Mutating a nanobody against a Pol polyprotein from Elysia marginata

A phenylalanine on a short helix, surrounded by arginines, is the landmark of this site. The target is a retrovirus-related Pol polyprotein from Elysia marginata, possibly just one domain of it, and the binder is a 120-residue nanobody. All the structures and binding outcomes here come from computation, with nothing measured.

Target sequence: MSSAAGPRNQQLFLTDSYSGRRFLVDTGAQVSAVPASRFDRRSGPNDNPLQAANGTTIATYGSRNVSLCFNGRTYTARLIVADIRQPLLGADFSGSIIYW

Starting nanobody: QVQLQESGGGSVQAGGSLRLSCVASGSNFRFYNFDWYRQAPGKQRELVAGINTDGNTLYGDFVKGRFTISRDNAKNTVYLQMDSLKPEDTAVYYCAAELQYSPSDDPDYWGHGTQVTVSS

Co-folded model of the target and the binder:
Amino acid sequence: MSSAAGPRNQQLFLTDSYSGRRFLVDTGAQVSAVPASRFDRRSGPNDNPLQAANGTTIATYGSRNVSLCFNGRTYTARLIVADIRQPLLGADFSGSIIYW
Amino acid sequence: QVQLQESGGGSVQAGGSLRLSCVASGSNFRFYNFDWYRQAPGKQRELVAGINTDGNTLYGDFVKGRFTISRDNAKNTVYLQMDSLKPEDTAVYYCAAELQYSPSDDPDYWGHGTQVTVSS
């Protein structure tokens, strides 16, 4: 469900009040991810790339456990570090948030 | 808004040492990566060192083990220890910050800079 052709005019974002980062909520994605930085890319991509909806591969550089705060509630999430531009909350995390 | 204030610059003889400090205010310090850049007259600004929120570091090739970046989250301060200084290290040194997990490595905030002058 997360793709370049997805429902752009109906996108849901949540802002992590700890960092101020905006996350796109995409229940069609199976994983949650954040953009890689130059620190992450120094080690090179790992052997476990992500698959985009259009069939292209997305390089990944590991994962991180982070604390996020949405609507006054704290969550712990495992975020894949990847060559994406938009922080993303997928179904692995965002199921509990959808019921709001 | 993040505000960055550098200090610790000055003049030193070649082979000497200086320690730069950068105090950050107006932000959640622990969610930012911090960098030191430098710019000599007539040259482009170049990355000296960076430190992410986990304390992982990176350095420009010219550093060759002479400089050490560190951070103290309790004091909202980033440091650059500069040892074995050479005249070519003469430049204005800038502290910079970017939010972790930004899609760009370009800093979001810049300090005003501190002059370092290394005499022969």
């Amino acid at each position: 469900m997360s793709s370049a052709a997805g429902p752009r005019n109906q996108q849901l974002f949540l802002t992590d009040s700890y960092s101020g980062r905006r996350f796109l909520v995409d229940t069609g994605a199976q994983v949650s991810a954040v953009p890689a930085s130059r620190f992450d890319r120094r080690s090179g991509p790992n052997d476990n790339p992500l698959q985009a909806a259009n069939g292209t591969t997305i390089a990944t550089y590991g994962s991180r456990n982070v604390s996020l705060c949405f609507n006054g509630r704290t969550y712990t999430a495992r975020l894949i570090v990847a060559d994406i531009r938009q922080p993303l909350l997928g179904a692995d995390f965002s199921g509990s948030i959808i019921y709001w | 808004q993040v505000q960055l204030q550098e200090s610790g610059g000055g003049s030193v003889q070649a082979g000497g040492s200086l320690r730069l400090s950068c105090v950050a205010s107006g932000s959640n310090f622990r969610f930012y990566n911090f960098d030191w850049y430098r710019q000599a007259p007539g040259k482009q600004r170049e990355l000296v060192a960076g430190i992410n929120t986990d304390g992982n570091t990176l350095y420009g090739d010219f550093v060759k083990g002479r400089f050490t970046i560190s951070r103290d989250n309790a004091k909202n301060t980033v440091y650059l220890q500069m040892d074995s200084l050479k005249p070519e290290d003469t430049a204005v040194y800038y502290c910079a910050a970017e939010l972790q997990y930004s899609p760009s490595d370009d800093p979001d905030y810049w300090g005003h800079g501190t002059q370092v002058t290394v005499s022969s």

Numbering runs sequentially along each chain, without an antibody scheme. At the start, the binder's CDR1 reaches target Y18 and S19, CDR2 covers the helix around target F39, and CDR3 extends across target R21, V34 and R85. Each trial mutates the reference, meaning the best design so far, and is compared with it.

Trial 1. D105W in CDR3 is predicted to be strongly deleterious. The aspartate forms a salt bridge with target R41 and hydrogen-bonds to the backbone of target R38. Tryptophan rests against target S37 and R38 but makes neither polar interaction, and its extra surface apparently cannot make up for them. The starting design remains the reference.

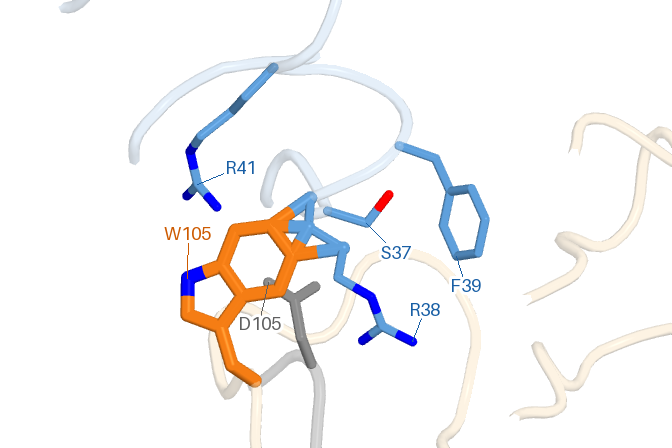
D105W near target S37, R38, F39 and R41, with the old side chain in gray, the new one in orange and target residues in blue. Here and below, any dashes link polar atoms that lie close in one sampled model; a bond that most other predictions lack is treated as absent in the text.

Trial 2. With N28Y in CDR1 and G50D in CDR2, predicted affinity is much lower. N28 only grazes target Y18, and the tyrosine finds no lasting contact. D50 gains a salt bridge with target R38 and lies against F39, but binder N33 loses target F39 and binder Y101 loses target R64. Those losses may outweigh the new charge pair, though neither mutation can be blamed individually. Both are discarded.

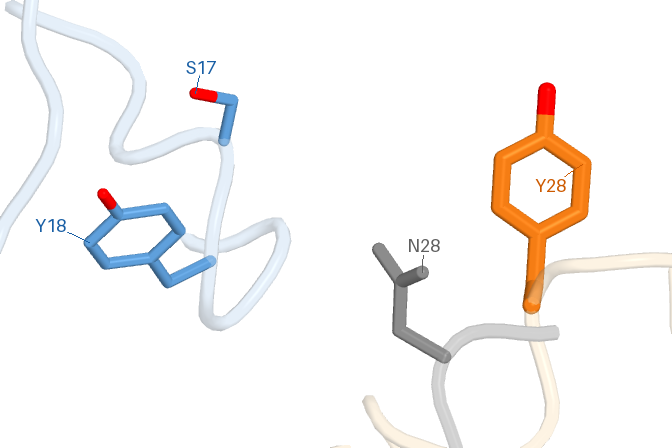
N28Y beside target S17 and Y18.

Trial 3. The combination of N28Y, T57D, L99H and P103S comes out ahead in the prediction. This time Y28 lies along target Y18, S19 and G20. In CDR2, D57 keeps threonine's backbone hydrogen bond to target R42. In CDR3, H99 stays against target R21 and adds a hydrogen bond to the S19 backbone, while S103 adds contact with target P35 and a hydrogen bond to the R85 backbone. Binder Y101 trades target R64 for F23. Better coverage of the target's loops plausibly helps, but the credit belongs to the group, which becomes the reference.

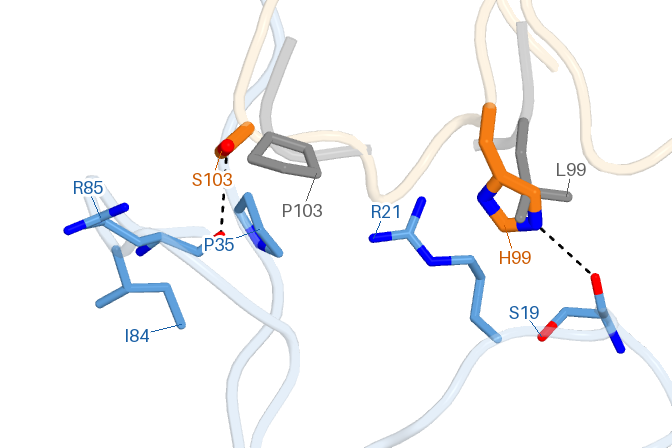
P103S and L99H with target S19, R21, P35 and R85.

Trial 4. I51F and D57G, both in CDR2, put the design far behind in the prediction. Position 51 hardly reaches the target with either side chain, and glycine loses the backbone hydrogen bond from position 57 to target R42. Farther away, binder S103 loses its hold on target P35 and R85. Added bulk and added flexibility may together shift the loop, and neither is kept.

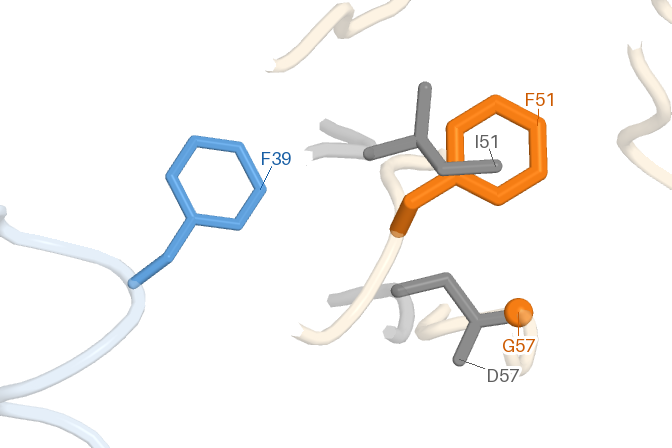
I51F and D57G with target F39.

Trial 5. N52R in CDR2 is predicted to be highly deleterious. Asparagine sits against target F39, whereas the arginine variant cannot be placed reliably on the target, so its contacts are unknown. A long cation would probably be unwelcome near target R38, R41 and R42. N52 stays.

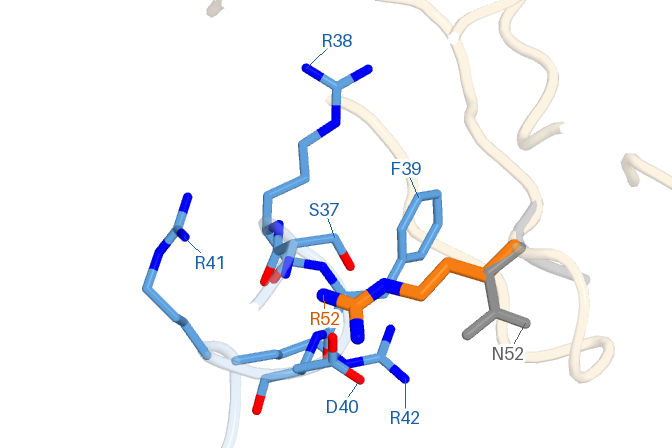
N52R laid onto the earlier design's pose, beside target R38, F39, R41 and R42.

Trial 6. For G50R, also in CDR2, predicted affinity drops sharply. Glycine just brushes target F39, and again the arginine variant has no trustworthy binding geometry. Crowding and repulsion from the target's arginines are reasonable guesses. The reference is unchanged.

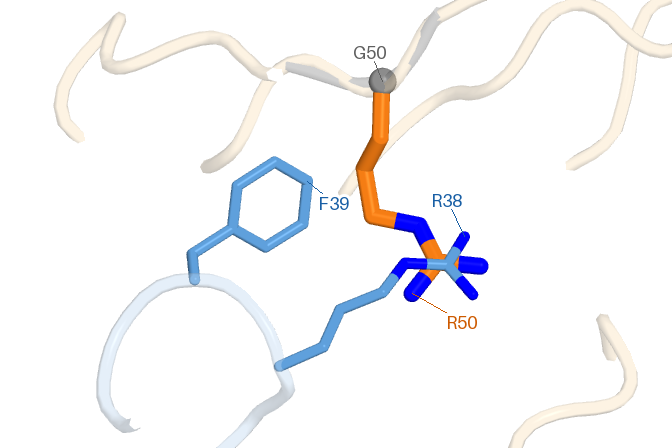
G50R laid onto the earlier design's pose, next to target R38 and F39.

Trial 7. N33H in CDR1 is predicted to be about neutral. Both side chains lean on target F39, so the imidazole seems to fit without offering anything new. The reference keeps its asparagine.

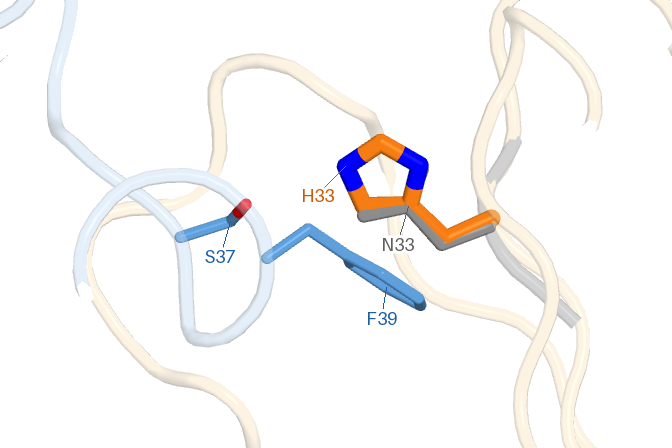
N33H with target S37 and F39.

Trial 8. S103D in CDR3 comes out behind in the prediction. Aspartate still touches target P35 and R85, and exchanges serine's hydrogen bond to the R85 backbone for a salt bridge with that residue. Meanwhile binder Y28 loses target S19 and G20, and binder F31 loses S19. An exposed salt bridge may be worth less than this CDR1 packing, so the serine is retained.

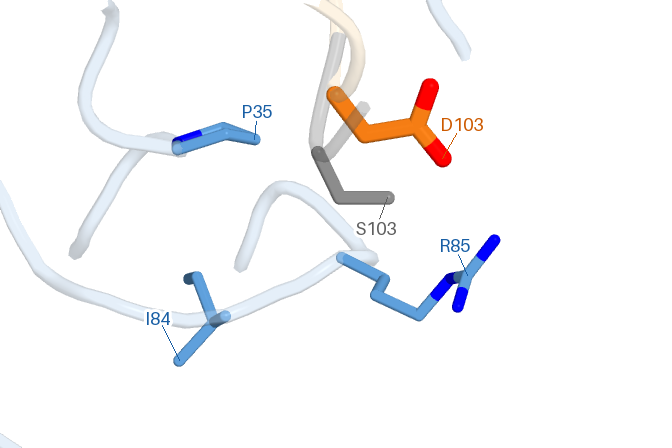
S103D near target P35, I84 and R85.

Trial 9. Pairing N33D in CDR1 with L58I in CDR2 gives much lower predicted affinity. Both positions still touch target F39, but isoleucine contacts R42 in place of R38, and binder D105 also loses its packing and hydrogen bond with target R38. A looser hold on that arginine could be the cause. The new aspartate gains no salt bridge, and the pair is dropped.

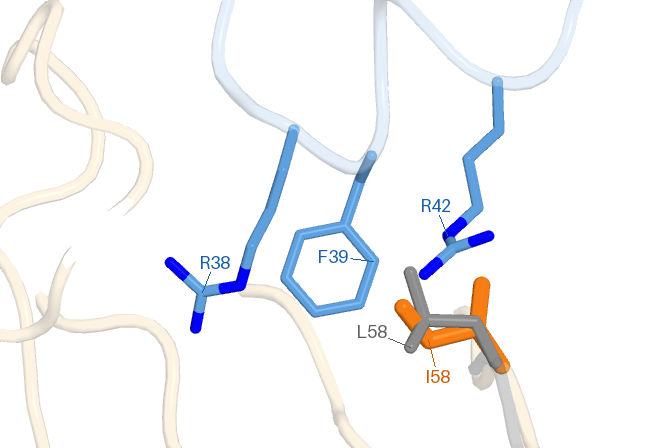
L58I among target R38, F39 and R42.

Trial 10. F31N, N52D, D57T and H99L together are predicted to be very deleterious. N31 hydrogen-bonds to the backbone of target Y18 but gives up the ring's packing against Y18 and S19. L99 loses the hydrogen bond to target S19, and binder Y28 slips off S19 and G20. D52 still touches target F39, while T57 no longer holds R42. Much of the grip on the target's Y18 loop is gone, which likely contributes. None of these mutations is carried forward.

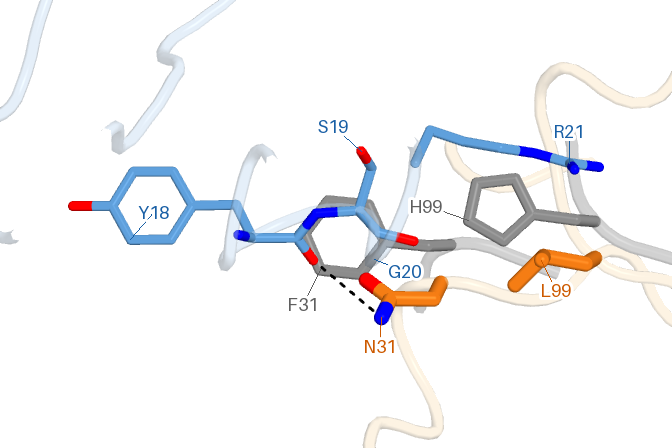
F31N and H99L with target Y18, S19, G20 and R21.

Trial 11. The set Y28N, D57T, H99L and Q100R falls well behind in the prediction. Asparagine only skims target S17 and Y18, where tyrosine covers Y18 through G20. L99 touches target S19 without the hydrogen bond, and T57 preserves the backbone bond to target R42. Position 100 in CDR3 has only marginal contacts either way, but now carries a positive charge near target R21. Lost packing and repulsion may both matter, and the reference stands.

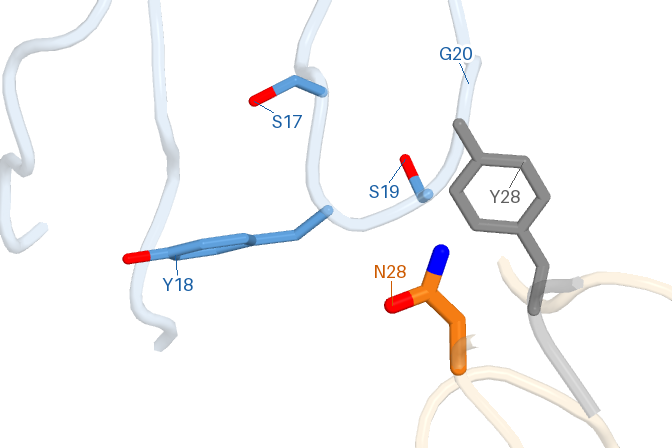
Y28N alongside target S17, Y18, S19 and G20.

Trial 12. Predicted affinity is far lower with Y101L and S102T in CDR3. Y101 nestles among target R21, F23, V34 and P87 and makes a backbone hydrogen bond to R21. Leucine retains only F23, and the binder's CDR1 loses contact with target S19 and G20. Position 102 is peripheral before and after, so the missing ring is the likelier cause, though it is not tested alone. Both mutations are set aside.

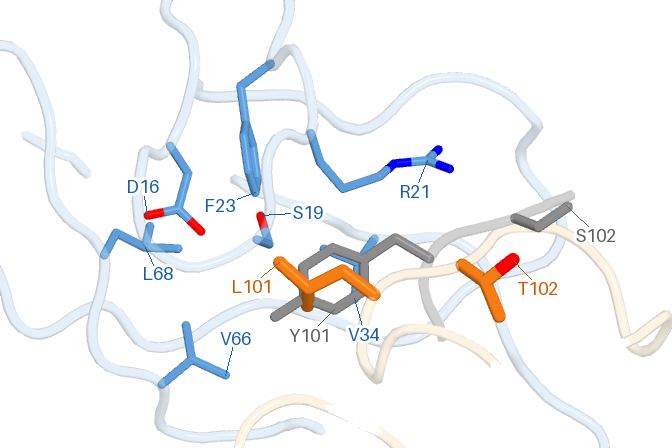
Y101L and S102T with target R21, F23, V34, V66 and L68.

Trial 13. G50D by itself is predicted to be beneficial. Where glycine offers almost nothing, aspartate lies against target F39 and forms a salt bridge with R42. Around it, binder N33 moves from target F39 to a hydrogen bond with S37, and binder N56 picks up F39, although some contacts with R38 fade. In trial 2 this aspartate pairs with target R38 in a different binder background, so its value seems to depend on context. This design becomes the reference.

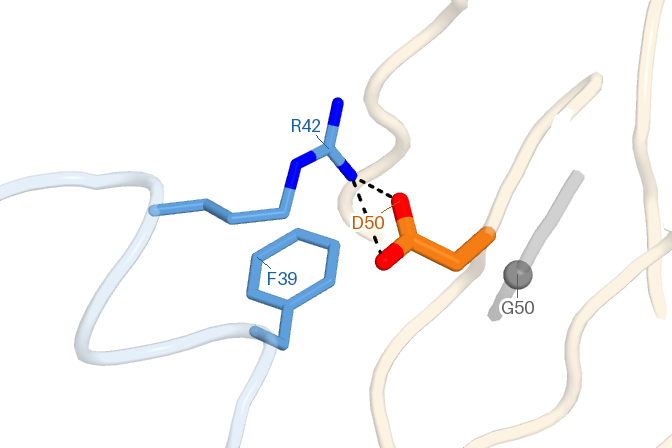
G50D with target F39 and R42.

Trial 14. D50N with the CDR3 mutation D106L is predicted to be severely deleterious. Asparagine keeps the contact with target F39 but cannot form the salt bridge to R42. D106 only brushes target R38, and leucine finds no partner. Hydrogen bonds to target S37, R38 and R41 also disappear elsewhere. The result fits a need for charge at position 50, although both mutations remove an acid. The aspartates stay.

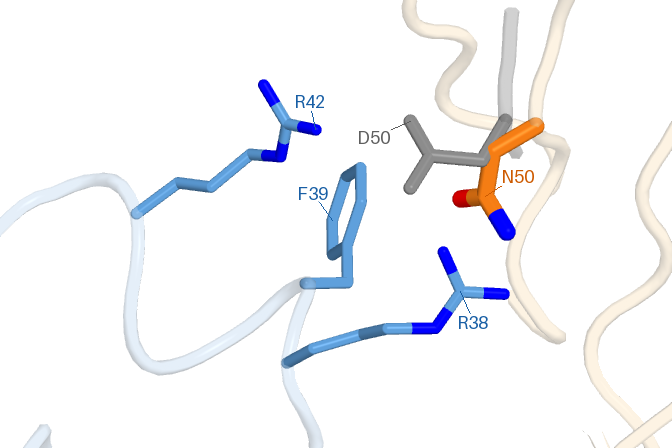
D50N beside target R38, F39 and R42.

Trial 15. Q100I and P107G in CDR3 yield higher predicted affinity. The local contacts do not explain it: isoleucine gives up a hydrogen bond that Q100 makes to target R64 in this reference, and glycine loses proline's contact with target R38. Elsewhere, binder Y32 gains a hydrogen bond to target R21, binder D35 gains a salt bridge with target R42, and framework Y37 switches from target R38 to R42, while binder D54 loses its salt bridge with target R64. A more flexible CDR3 may let the interface resettle. Both mutations enter the reference.

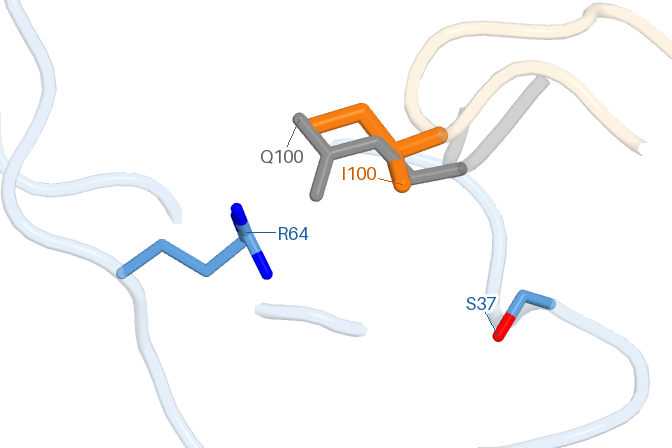
Q100I with target S37 and R64.

Trial 16. Y32F, N56Y, D105Y and D106R come out far behind in the prediction. F32 lacks the hydroxyl that bonds to target R21, and R106 replaces an aspartate that by now forms a salt bridge with the same arginine. Y56 has less contact with target F39 than asparagine does. Y105 gains packing and a hydrogen bond with target R41, but binder D35, Y37 and L47 all lose target R42. Releasing R21 and R42 probably costs more than R41 returns, and the set is rejected.

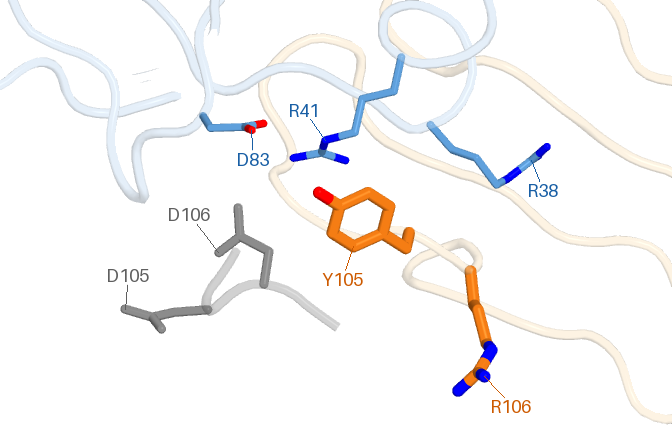
D105Y and D106R near target R38, R41 and D83, with the old binder laid onto the new pose.

Trial 17. D50W lowers predicted affinity steeply. Tryptophan still touches target F39, but the hydrogen bond to its backbone and the salt bridge with R42 vanish. Binder D35 and Y37 lose target R42 too. Taken with the glycine, arginine and asparagine variants, this suggests that position 50 works best with a small acid, and D50 is kept.

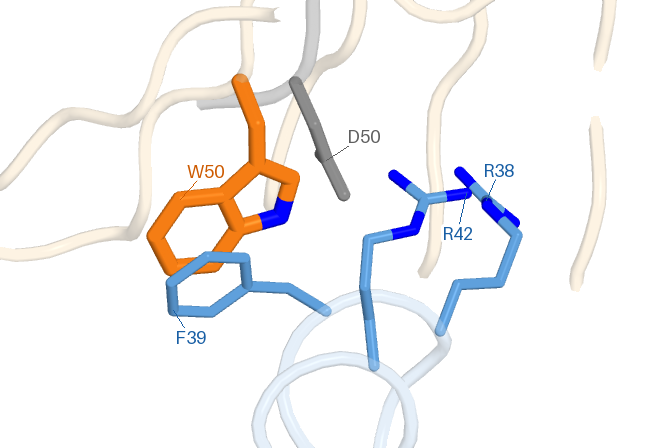
D50W with target R38, F39 and R42.

Trial 18. F31D in CDR1 plus S103V in CDR3 is predicted to be strongly deleterious. Aspartate abandons the phenylalanine's contacts with target Y18 and S19, and neighboring binder Y28 comes off that loop entirely. Valine loses serine's contact with target Q86 and scarcely reaches R85. As in trial 10, removing F31 coincides with a weaker hold by Y28, suggesting that the rings support each other. Neither mutation is adopted.

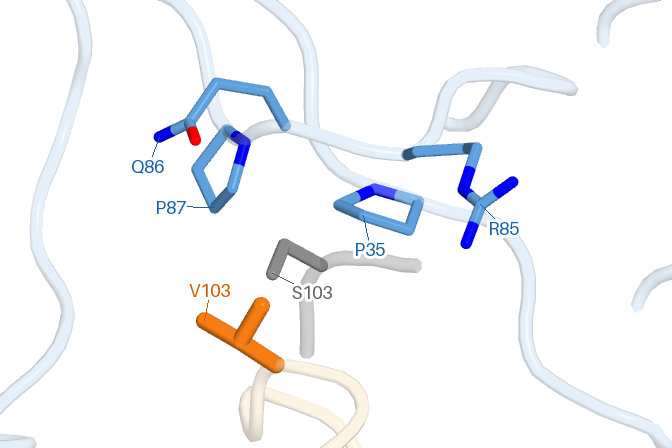
S103V near target P35, R85, Q86 and P87.

The best design overall is the one from trial 15. It carries N28Y, G50D, T57D, L99H, Q100I, P103S and P107G, its modelled interface is confident, and its predicted affinity is much higher than that of the start.

Final nanobody: QVQLQESGGGSVQAGGSLRLSCVASGSYFRFYNFDWYRQAPGKQRELVADINTDGNDLYGDFVKGRFTISRDNAKNTVYLQMDSLKPEDTAVYYCAAEHIYSSSDDGDYWGHGTQVTVSS

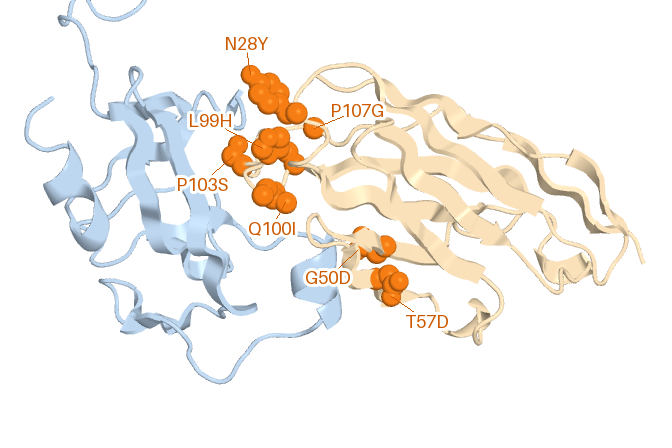
The final complex, with the target in pale blue, the binder in pale orange and side chains that differ from the start as orange spheres.

The predictions favor a binder that meets the target's arginines with well-placed acids and hydroxyls. Binder D50, the only mutation predicted to help on its own, joins D35 and Y37 at target R42. Binder D35, E98 and D108 pair with target R38, while Y32 and D106 hold target R21. Target F39 is surrounded by modestly sized side chains at binder positions 50, 52, 56 and 58.

Away from the helix, the predictions favor rings, though this evidence comes from combined mutations. Binder Y28 and F31 cover target Y18 and S19, H99 hydrogen-bonds to the S19 backbone, and Y101 occupies the patch around target F23, V34 and L79. Serine at binder position 103 suits the target's R85 and Q86 loop.

They disfavor arginine at binder positions 50 and 52, tryptophan at 50 or, in the starting design, at 105, and combinations that strip away the rings at 28, 31 or 101. Adding an acid is not enough in itself, since a new salt bridge can come out behind in the prediction when packing is lost elsewhere.